# Notebook: redesigning a helical minibinder against cytochrome c6

## The chemical problem

The target is cytochrome c6 from Synechococcaceae, a small heme protein that carries electrons in photosynthesis. The binder is a 94-residue minibinder that meets it mostly through two helices. All effects on binding here are estimates from modeled structures, and none has been tested in the laboratory.

Target sequence: MATPDLAVGSQIFKSNCMGCHMGGRNSIIAAKTLKLDALHEYLLDTPEAIISQVTNGKNAMPAFGRRLNSEQIESVAAYVLDQAEKDWPRNG

Starting binder sequence: PTLEERIYMFKSFENIFETFKERGEKGLPNEVAVLMAKVLAEFAEDAVKVLDPNFIKEFKKLVRKKLKDPKFYDKYLKNDPRLKEQFKIVLKLN

Computed backbone of the complex, before any changes:
Amino acid sequence: MATPDLAVGSQIFKSNCMGCHMGGRNSIIAAKTLKLDALHEYLLDTPEAIISQVTNGKNAMPAFGRRLNSEQIESVAAYVLDQAEKDWPRNG
Amino acid sequence: PTLEERIYMFKSFENIFETFKERGEKGLPNEVAVLMAKVLAEFAEDAVKVLDPNFIKEFKKLVRKKLKDPKFYDKYLKNDPRLKEQFKIVLKLN
Repeated sequence: MATPDLAVGSQIFKSNCMGCHMGGRNSIIAAKTLKLDALHEYLLDTPEAIISQVTNGKNAMPAFGRRLNSEQIESVAAYVLDQAEKDWPRNG
Repeated sequence: PTLEERIYMFKSFENIFETFKERGEKGLPNEVAVLMAKVLAEFAEDAVKVLDPNFIKEFKKLVRKKLKDPKFYDKYLKNDPRLKEQFKIVLKLN
């Protein structure tokens, strides 16, 4: 099984997600952040749940399944969880 | 946001815009368009230096269409003069 790569995940996040999710925030729906408590509340606190949402999109969030391959999506999901566990460090 | 963060925000907007075009759903959700307009207006000088001119051209077309759409106007612009001004700033981007 492929092992997620946090450096790849970081780069995917910067290039695709930061417009809406800088610092783990959510510029579209302010309460639906990528902070750990919000991930728990919205049941997005597993790699599988994040992978599904990144792949398929939801409402204003685009579906990335046609632009990103499975390793990229797994890596950004791992990156989001890693950052959420660290409370989205500013220079991390 | 830092200059580096602004650059990544701009690059993510280009990718998001293209992703919605690839879906064939005929456009960017209104909430995303509003966010993009706010950010581009806030950082207009950096936006024109960093963003692909073709993206700017296409986004300005979308902004013009939204300004003329009565349903969009009533929901987003009617009671938000700051957003109206931000849309005008976007239309002046080169």

The site mixes several kinds of surface. One target helix offers K14, S15, N16, C17, M18, G19 and C20, which bring a positive charge, small polar groups, exposed backbone and a greasy methionine. Around it lie loops with M22, S27 and I28 on one side, and A60, M61, P62, A63, F64 and R67 on the other. A binder must therefore cover hydrophobic patches while satisfying polar backbone and two basic side chains.

In the starting model, the binder's helix 1 did most of this work. Its Y8 lay against the target's K14 and M18, M9 against G19 and M22, and F13 against G19. S12 and N15 made hydrogen bonds to the target's backbone, while T19, F20 and E22 faced P62 and R67. From helix 2, L35 covered C20, S27 and I28. Each variant below was built on the best design so far and compared with it.

## F13Q + E18D

This variant changed two helix 1 residues, and it came out far behind in the prediction, so the starting design stayed in place. The binder's F13 had rested on the target's G19, and E18 had only grazed R67. The model gave no reliable placement for the variant, so its new contacts cannot be read. Glutamine is polar and lacks the aromatic ring, which may have cost hydrophobic contact, but the pair does not separate the two mutations.

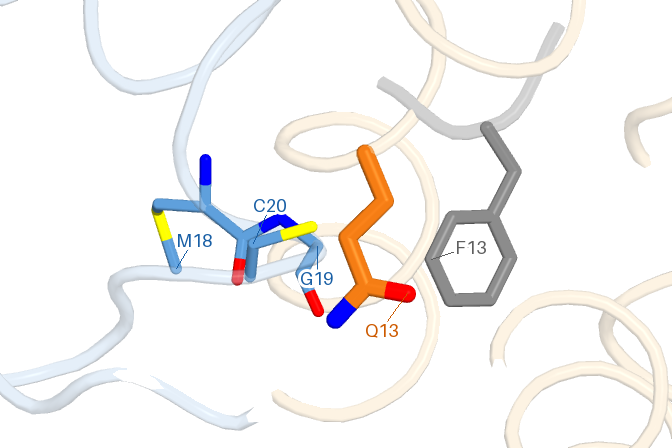
Close-up of F13Q laid onto the earlier design's pose, with the old side chain in gray, the new one in orange, and target residues M18, G19 and C20 in blue. The close-ups each come from a single predicted structure, whose polar contacts are dashed; the discussion ignores those that don't recur across predictions.

## N15K + F20Y

Here too both mutations sat in helix 1, and their combined predicted effect was negative; the starting design was kept. The binder's N15 had made hydrogen bonds to the backbone of the target's S15 and to R67. K15 lost both and lay against N16 instead. Y20 kept F20's contact with P62 and added a hydrogen bond to the backbone of A60. A lysine near R67 places two positive charges close together, a plausible handicap, though this pair alone could not assign the loss.

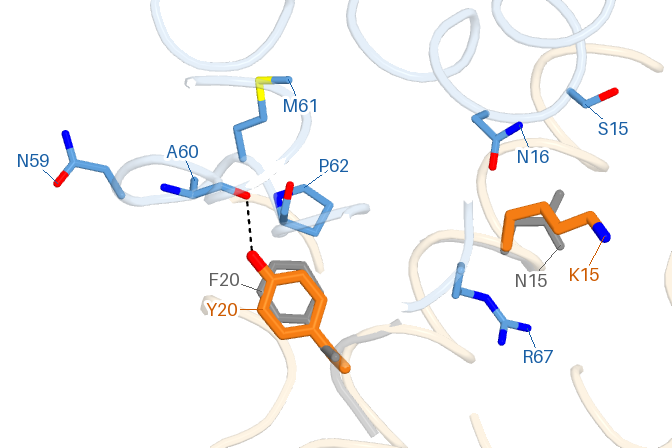
Close-up of N15K and F20Y, with target residues S15, N16, N59, A60, M61, P62 and R67.

## F13I + F20V

With two helix 1 phenylalanines replaced by smaller aliphatic residues, the modelled interaction became much weaker, and the variant was set aside. F13 had covered the target's G19, whereas I13 held no lasting contact. F20 had covered P62, and V20 merely grazed it. Nearby, the binder's T19 lost P62 and E22 lost its salt bridge with R67. The smaller side chains probably left less hydrophobic surface in contact, but the two mutations' shares remain unknown.

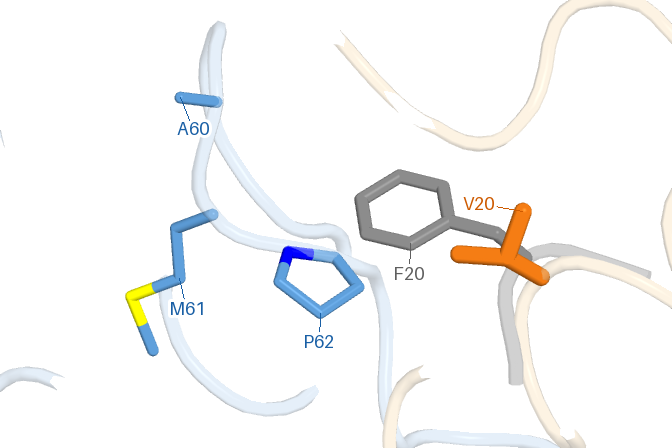
Close-up of F20V, with target residues A60, M61 and P62.

## L35S

This single mutation in helix 2 came out behind in the prediction, and the best design so far was unchanged. The binder's L35 had packed against the target's C20, S27 and I28. S35 replaced that broad contact with one hydrogen bond to S27. Serine is smaller and polar, so the likely cost was hydrophobic contact that the new bond did not repay.

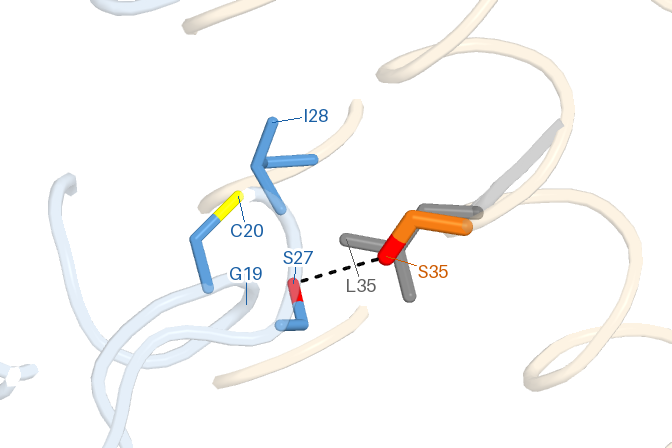
Close-up of L35S, with target residues G19, C20, S27 and I28.

## Y8V

Tested alone in helix 1, this mutation had a strongly negative predicted effect, and Y8 was retained. V8 still touched the same target residues as the tyrosine, K14 and M18. The recorded loss was elsewhere: the binder's I16 no longer reached P62. Valine offers no polar group beside the charged K14, which may have counted against it, yet the contacts do not fully explain so large a drop.

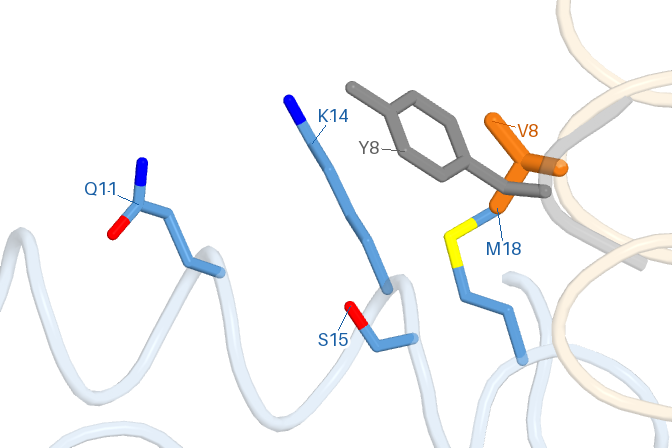
Close-up of Y8V, with target residues Q11, K14, S15 and M18.

## E22T + P29L

This variant joined a helix 1 mutation to one in the following loop, and its modelled interaction was weaker than that of the best design so far, which stood. The binder's E22 had formed a salt bridge with the target's R67; T22 made no lasting contact. L29 still lay against A60, as P29 had. The binder's T19 also lost P62. Losing a negative charge opposite R67 is a reasonable suspect, but P29L cannot be cleared from this pair.

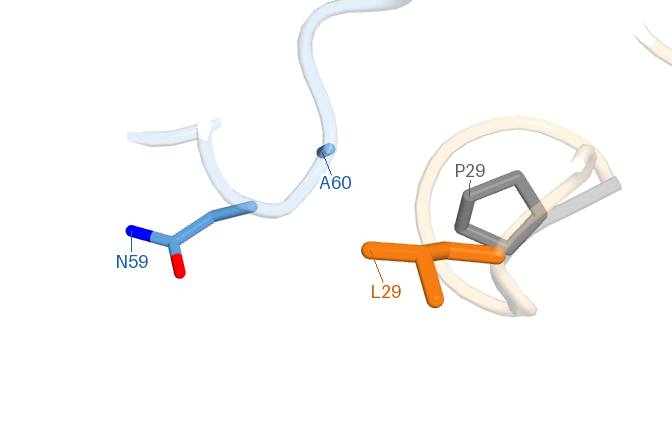
Close-up of P29L, with target residues N59 and A60.

## Y8D

This single helix 1 mutation came out ahead in the prediction, and D8 was carried forward. Like Y8, D8 contacted the target's K14 and M18. The neighboring M9 of the binder also gained contact with M18. A short, polar side chain may suit the space beside charged K14 better than a bulky aromatic one.

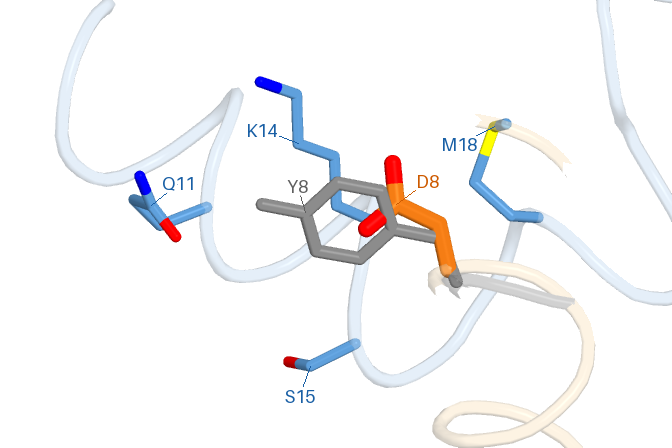
Close-up of Y8D, with target residues Q11, K14, S15 and M18.

## D8W + S12Y

Two large aromatic residues entered helix 1 together, and the variant fell far behind in the prediction; the best design so far kept D8 and S12. D8 had touched the target's K14 and M18, while S12 had lain against N16 and made a hydrogen bond to the backbone of G19. The variant's modelled placement was too uncertain to yield contacts. Both replacements are much bulkier, so crowding is possible, though neither can be blamed separately.

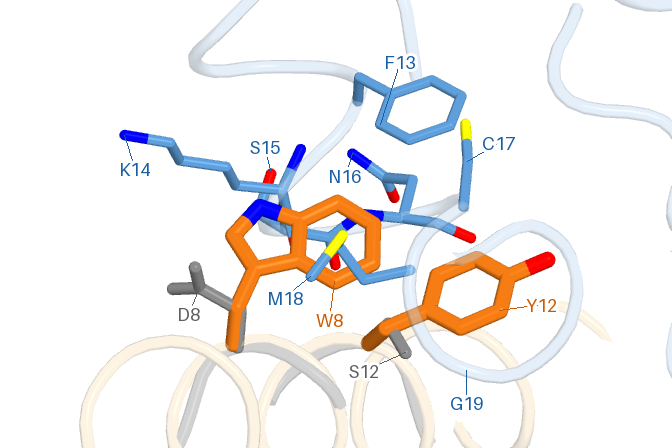
Close-up of D8W and S12Y laid onto the earlier design's pose, with target residues F13, K14, S15, N16, C17, M18 and G19.

## N15K

Tried alone this time, on the design carrying D8, the helix 1 lysine had a strongly negative predicted effect, and N15 stayed. The binder's N15 had held hydrogen bonds to the backbone of the target's S15 and to R67. K15 only grazed S15, N16 and R67. Like charges near R67 again offer a likely reason. This result shows that N15K is costly without any help from a change at position 20.

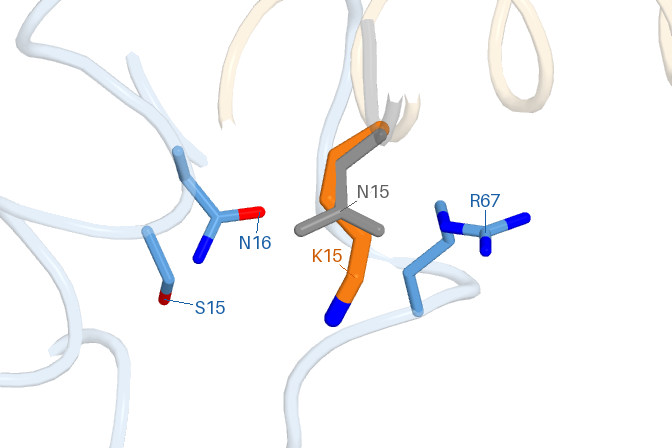
Close-up of N15K, with target residues S15, N16 and R67.

## M9T + N94Q

This variant paired a helix 1 mutation with one near the binder's C-terminal end, and the predicted effect was positive, so both mutations were carried forward. M9 had covered the target's M18, G19 and M22, whereas T9 kept only G19. The binder's K11 gained contact with S15. Residue 94 had no lasting target contact before or after. The contacts do not explain why giving up methionine's hydrophobic reach came out ahead, and the credit remains shared.

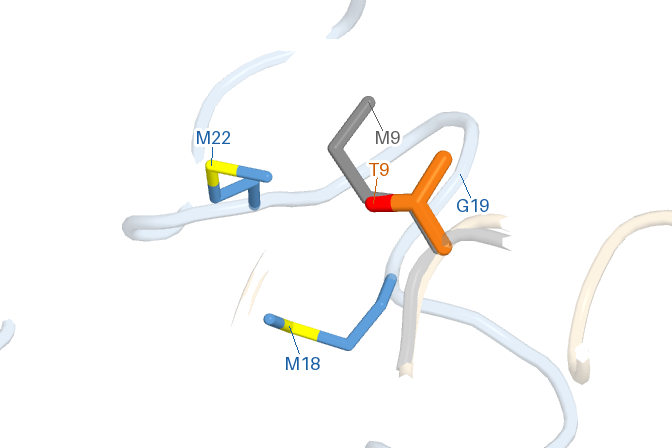
Close-up of M9T, with target residues M18, G19 and M22.

## L35K

This lone helix 2 mutation left the modelled interaction much weaker, and L35 was kept. Leucine had covered the target's C20, S27 and I28, but K35 touched only S27. Placing a charged side chain where a hydrophobic one had met I28 is the probable cost.

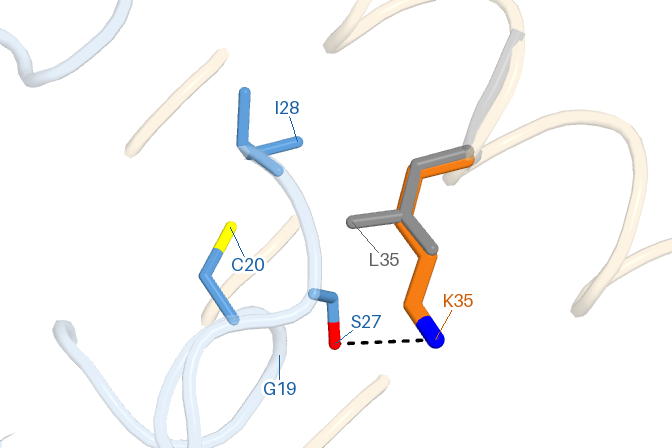
Close-up of L35K, with target residues G19, C20, S27 and I28.

## D8N + P29L

A helix 1 mutation and a loop mutation were combined here, and the variant came out far behind in the prediction. Nothing was carried forward. The binder's D8 had touched the target's K14 and M18, and P29 had touched A60. No dependable placement emerged for the variant, so its contacts are unknown. Asparagine removes aspartate's negative charge near K14, which might matter, but P29L changed at the same time.

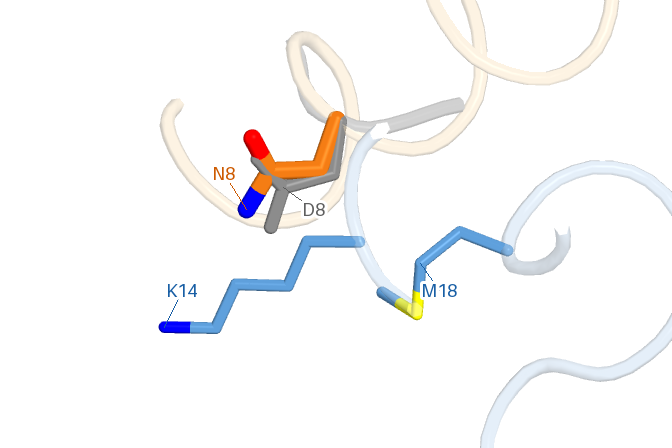
Close-up of D8N laid onto the earlier design's pose, with target residues K14 and M18.

## F13I + E22F

Both mutations lay in helix 1, and together they had a strongly negative predicted effect; F13 and E22 remained. I13 only grazed the target's G19, where F13 had packed. E22 had paired its charge with R67, while F22 moved to the neighboring R66. The binder's S12 gained hydrogen bonds to the backbone of N16, C17 and M18, but T9 lost G19 and K11 lost S15. Losing the salt bridge may have contributed, and the added hydrogen bonds did not rescue the variant.

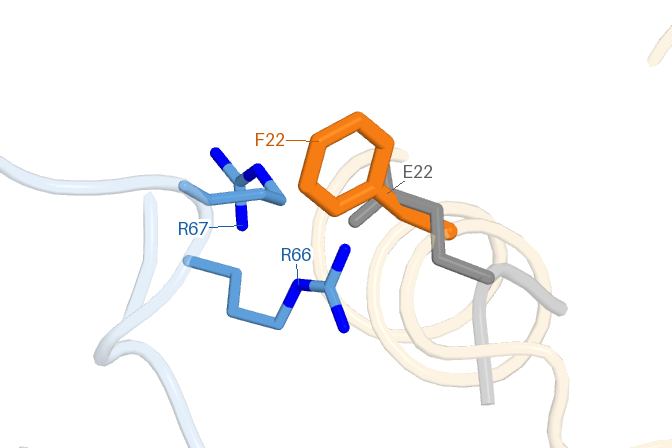
Close-up of E22F, with target residues R66 and R67.

## T19I + R23Q

With these two helix 1 mutations, the variant came out ahead in the prediction, and both joined the best design so far. T19 had touched the target's P62 and R67 and made a hydrogen bond to R67. I19 gave up that bond but covered F64 as well as P62 and R67. The binder's E22 lost its contact with R67, and residue 23 grazed A63 both before and after. Isoleucine's larger hydrophobic surface plausibly suits P62 and F64, though R23Q was not tested apart from it.

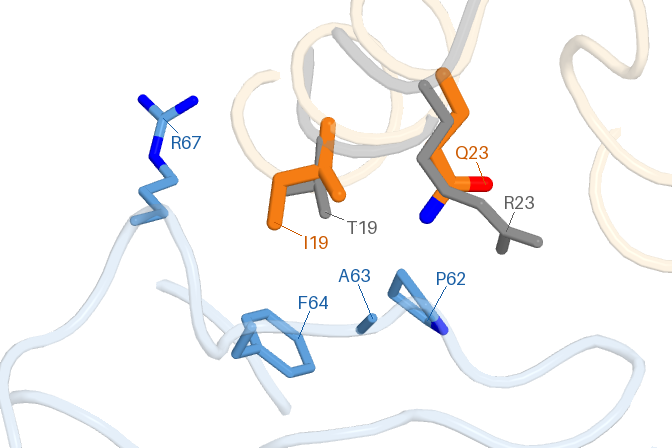
Close-up of T19I and R23Q, with target residues P62, A63, F64 and R67.

## F13R + E18D

This pair in helix 1 came out far behind in the prediction, leaving F13 and E18 in place. R13 still lay against the target's G19 and even added a hydrogen bond to its backbone. D18 grazed R67, much as E18 had. Elsewhere the binder's E5 lost M22, D8 lost K14 and I19 lost P62. Arginine trades an aromatic ring for a long charged chain, which may not suit this spot, but E18D shares the result.

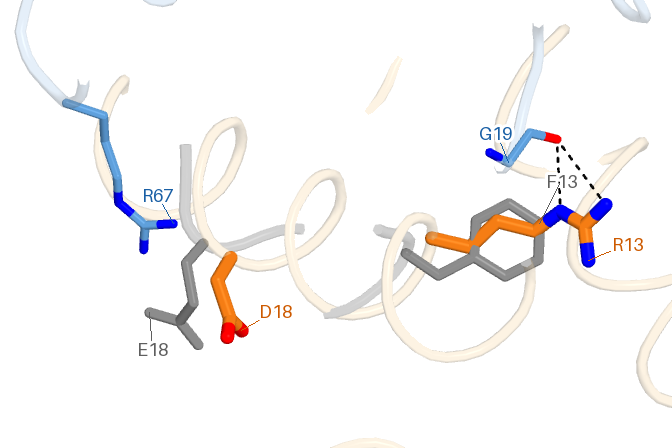
Close-up of F13R and E18D, with target residues G19 and R67.

## S12D + N15G

Two polar positions in helix 1 changed together, and the modelled interaction became far weaker; the earlier residues were kept. S12 had shared a backbone-to-backbone hydrogen bond with the target's S15, touched N16, and used its side chain to bond to the backbone of G19. N15 had bonded to the backbone of S15. The variant could not be placed reliably. Glycine has no side chain to replace asparagine's hydrogen bond, a likely part of the loss, but S12D may also have contributed.

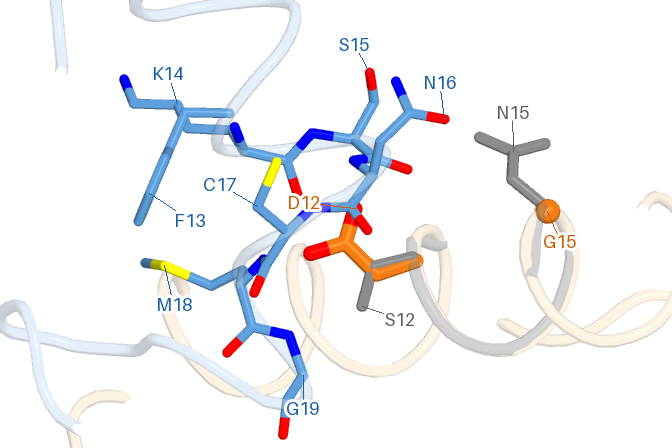
Close-up of S12D and N15G laid onto the earlier design's pose, with target residues F13, K14, S15, N16, C17, M18 and G19.

## D8S + K11R

This helix 1 pair came out level with the best design so far in the prediction, and neither mutation was adopted. S8 touched the target's K14 and M18, just as D8 had. R11 only grazed S15, where K11 had made fuller contact. Serine is also short and polar, which fits the even result, although an effect at one position could have masked one at the other.

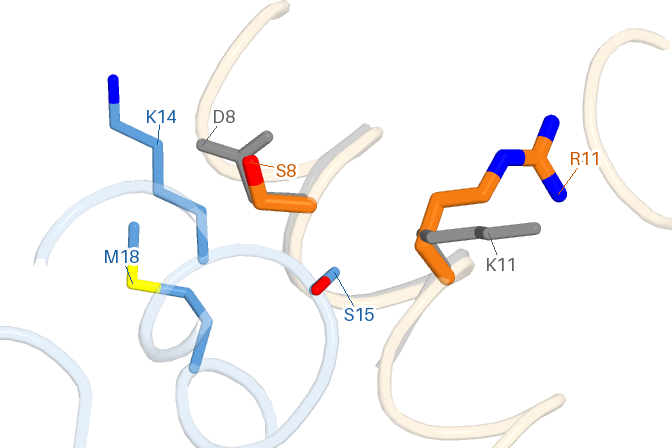
Close-up of D8S and K11R, with target residues K14, S15 and M18.

## D8E + I19T

The last variant also changed two helix 1 positions, and its predicted effect was negative, so D8 and I19 stayed. E8 kept the contacts with the target's K14 and M18. T19 lost F64 but regained a hydrogen bond to R67. The binder's E22 again touched R67, and Q23 gained a hydrogen bond to the backbone of A63. Less hydrophobic cover on F64 is a plausible cost, one that the extra polar contacts did not offset in the model.

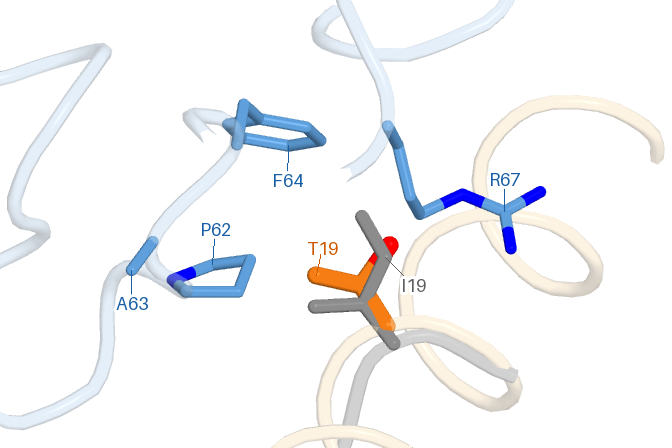
Close-up of I19T, with target residues P62, A63, F64 and R67.

## The best design

The overall best was the design that joined Y8D, M9T, N94Q, T19I and R23Q. It came out far ahead of the starting design in the prediction, with a confidently modelled interface.

Final binder sequence: PTLEERIDTFKSFENIFEIFKEQGEKGLPNEVAVLMAKVLAEFAEDAVKVLDPNFIKEFKKLVRKKLKDPKFYDKYLKNDPRLKEQFKIVLKLQ

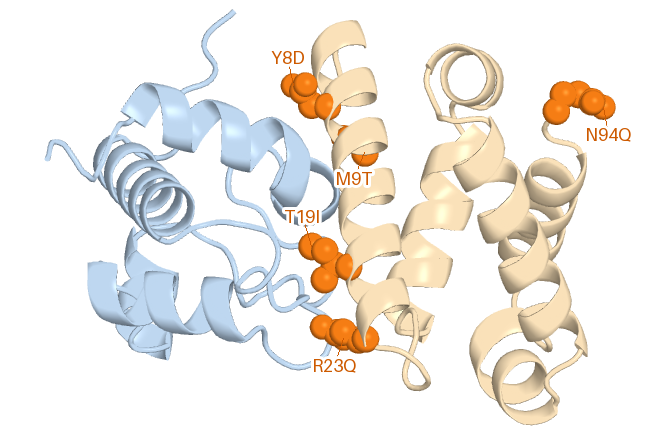
The whole final complex, with the target in pale blue, the binder in pale orange, and side chains that differ from the start shown as orange spheres.

## What this target wants from a binder

The predictions favor a binder whose helix 1 alternates hydrophobic cover with precise polar contacts. The clearest hydrophobic need is at position 35 in helix 2, facing the target's C20, S27 and I28. Leucine beat both serine and lysine there in single-mutation tests, so polar or charged replacements are best avoided.

Position 13, against G19, appears to want phenylalanine. Glutamine, isoleucine and arginine all fell far behind, but always beside a second mutation. Position 19 appears to favor isoleucine over threonine, facing P62 and F64; the evidence points the same way in both directions, though each test included another change. Phenylalanine at position 20 also covers P62. Valine and tyrosine there appeared only in losing pairs, and the tyrosine's partner, N15K, was costly by itself.

Beside K14 and M18, position 8 favors a short polar side chain. Aspartate beat tyrosine directly, and valine did poorly alone. Serine held level alongside K11R, so a negative charge may not be essential. Asparagine, glutamate and tryptophan remain unresolved because each arrived with a partner.

Asparagine is favored at position 15, where it bonds to the backbone of S15; lysine is the replacement most clearly to avoid. Serine at position 12 also meets exposed backbone, and both pairs that replaced it fell far behind, which makes keeping it a cautious choice. The same caution applies to P29 near A60.

Two points stay open. Threonine at position 9 came out ahead only together with N94Q, despite making fewer contacts. Replacing E22 accompanied losses twice, yet the final model shows no lasting contact from it, so its value opposite R67 is uncertain. The broader lesson is that added hydrogen bonds did not make up for lost hydrophobic cover in these predictions, and a contact list alone did not always foretell the outcome.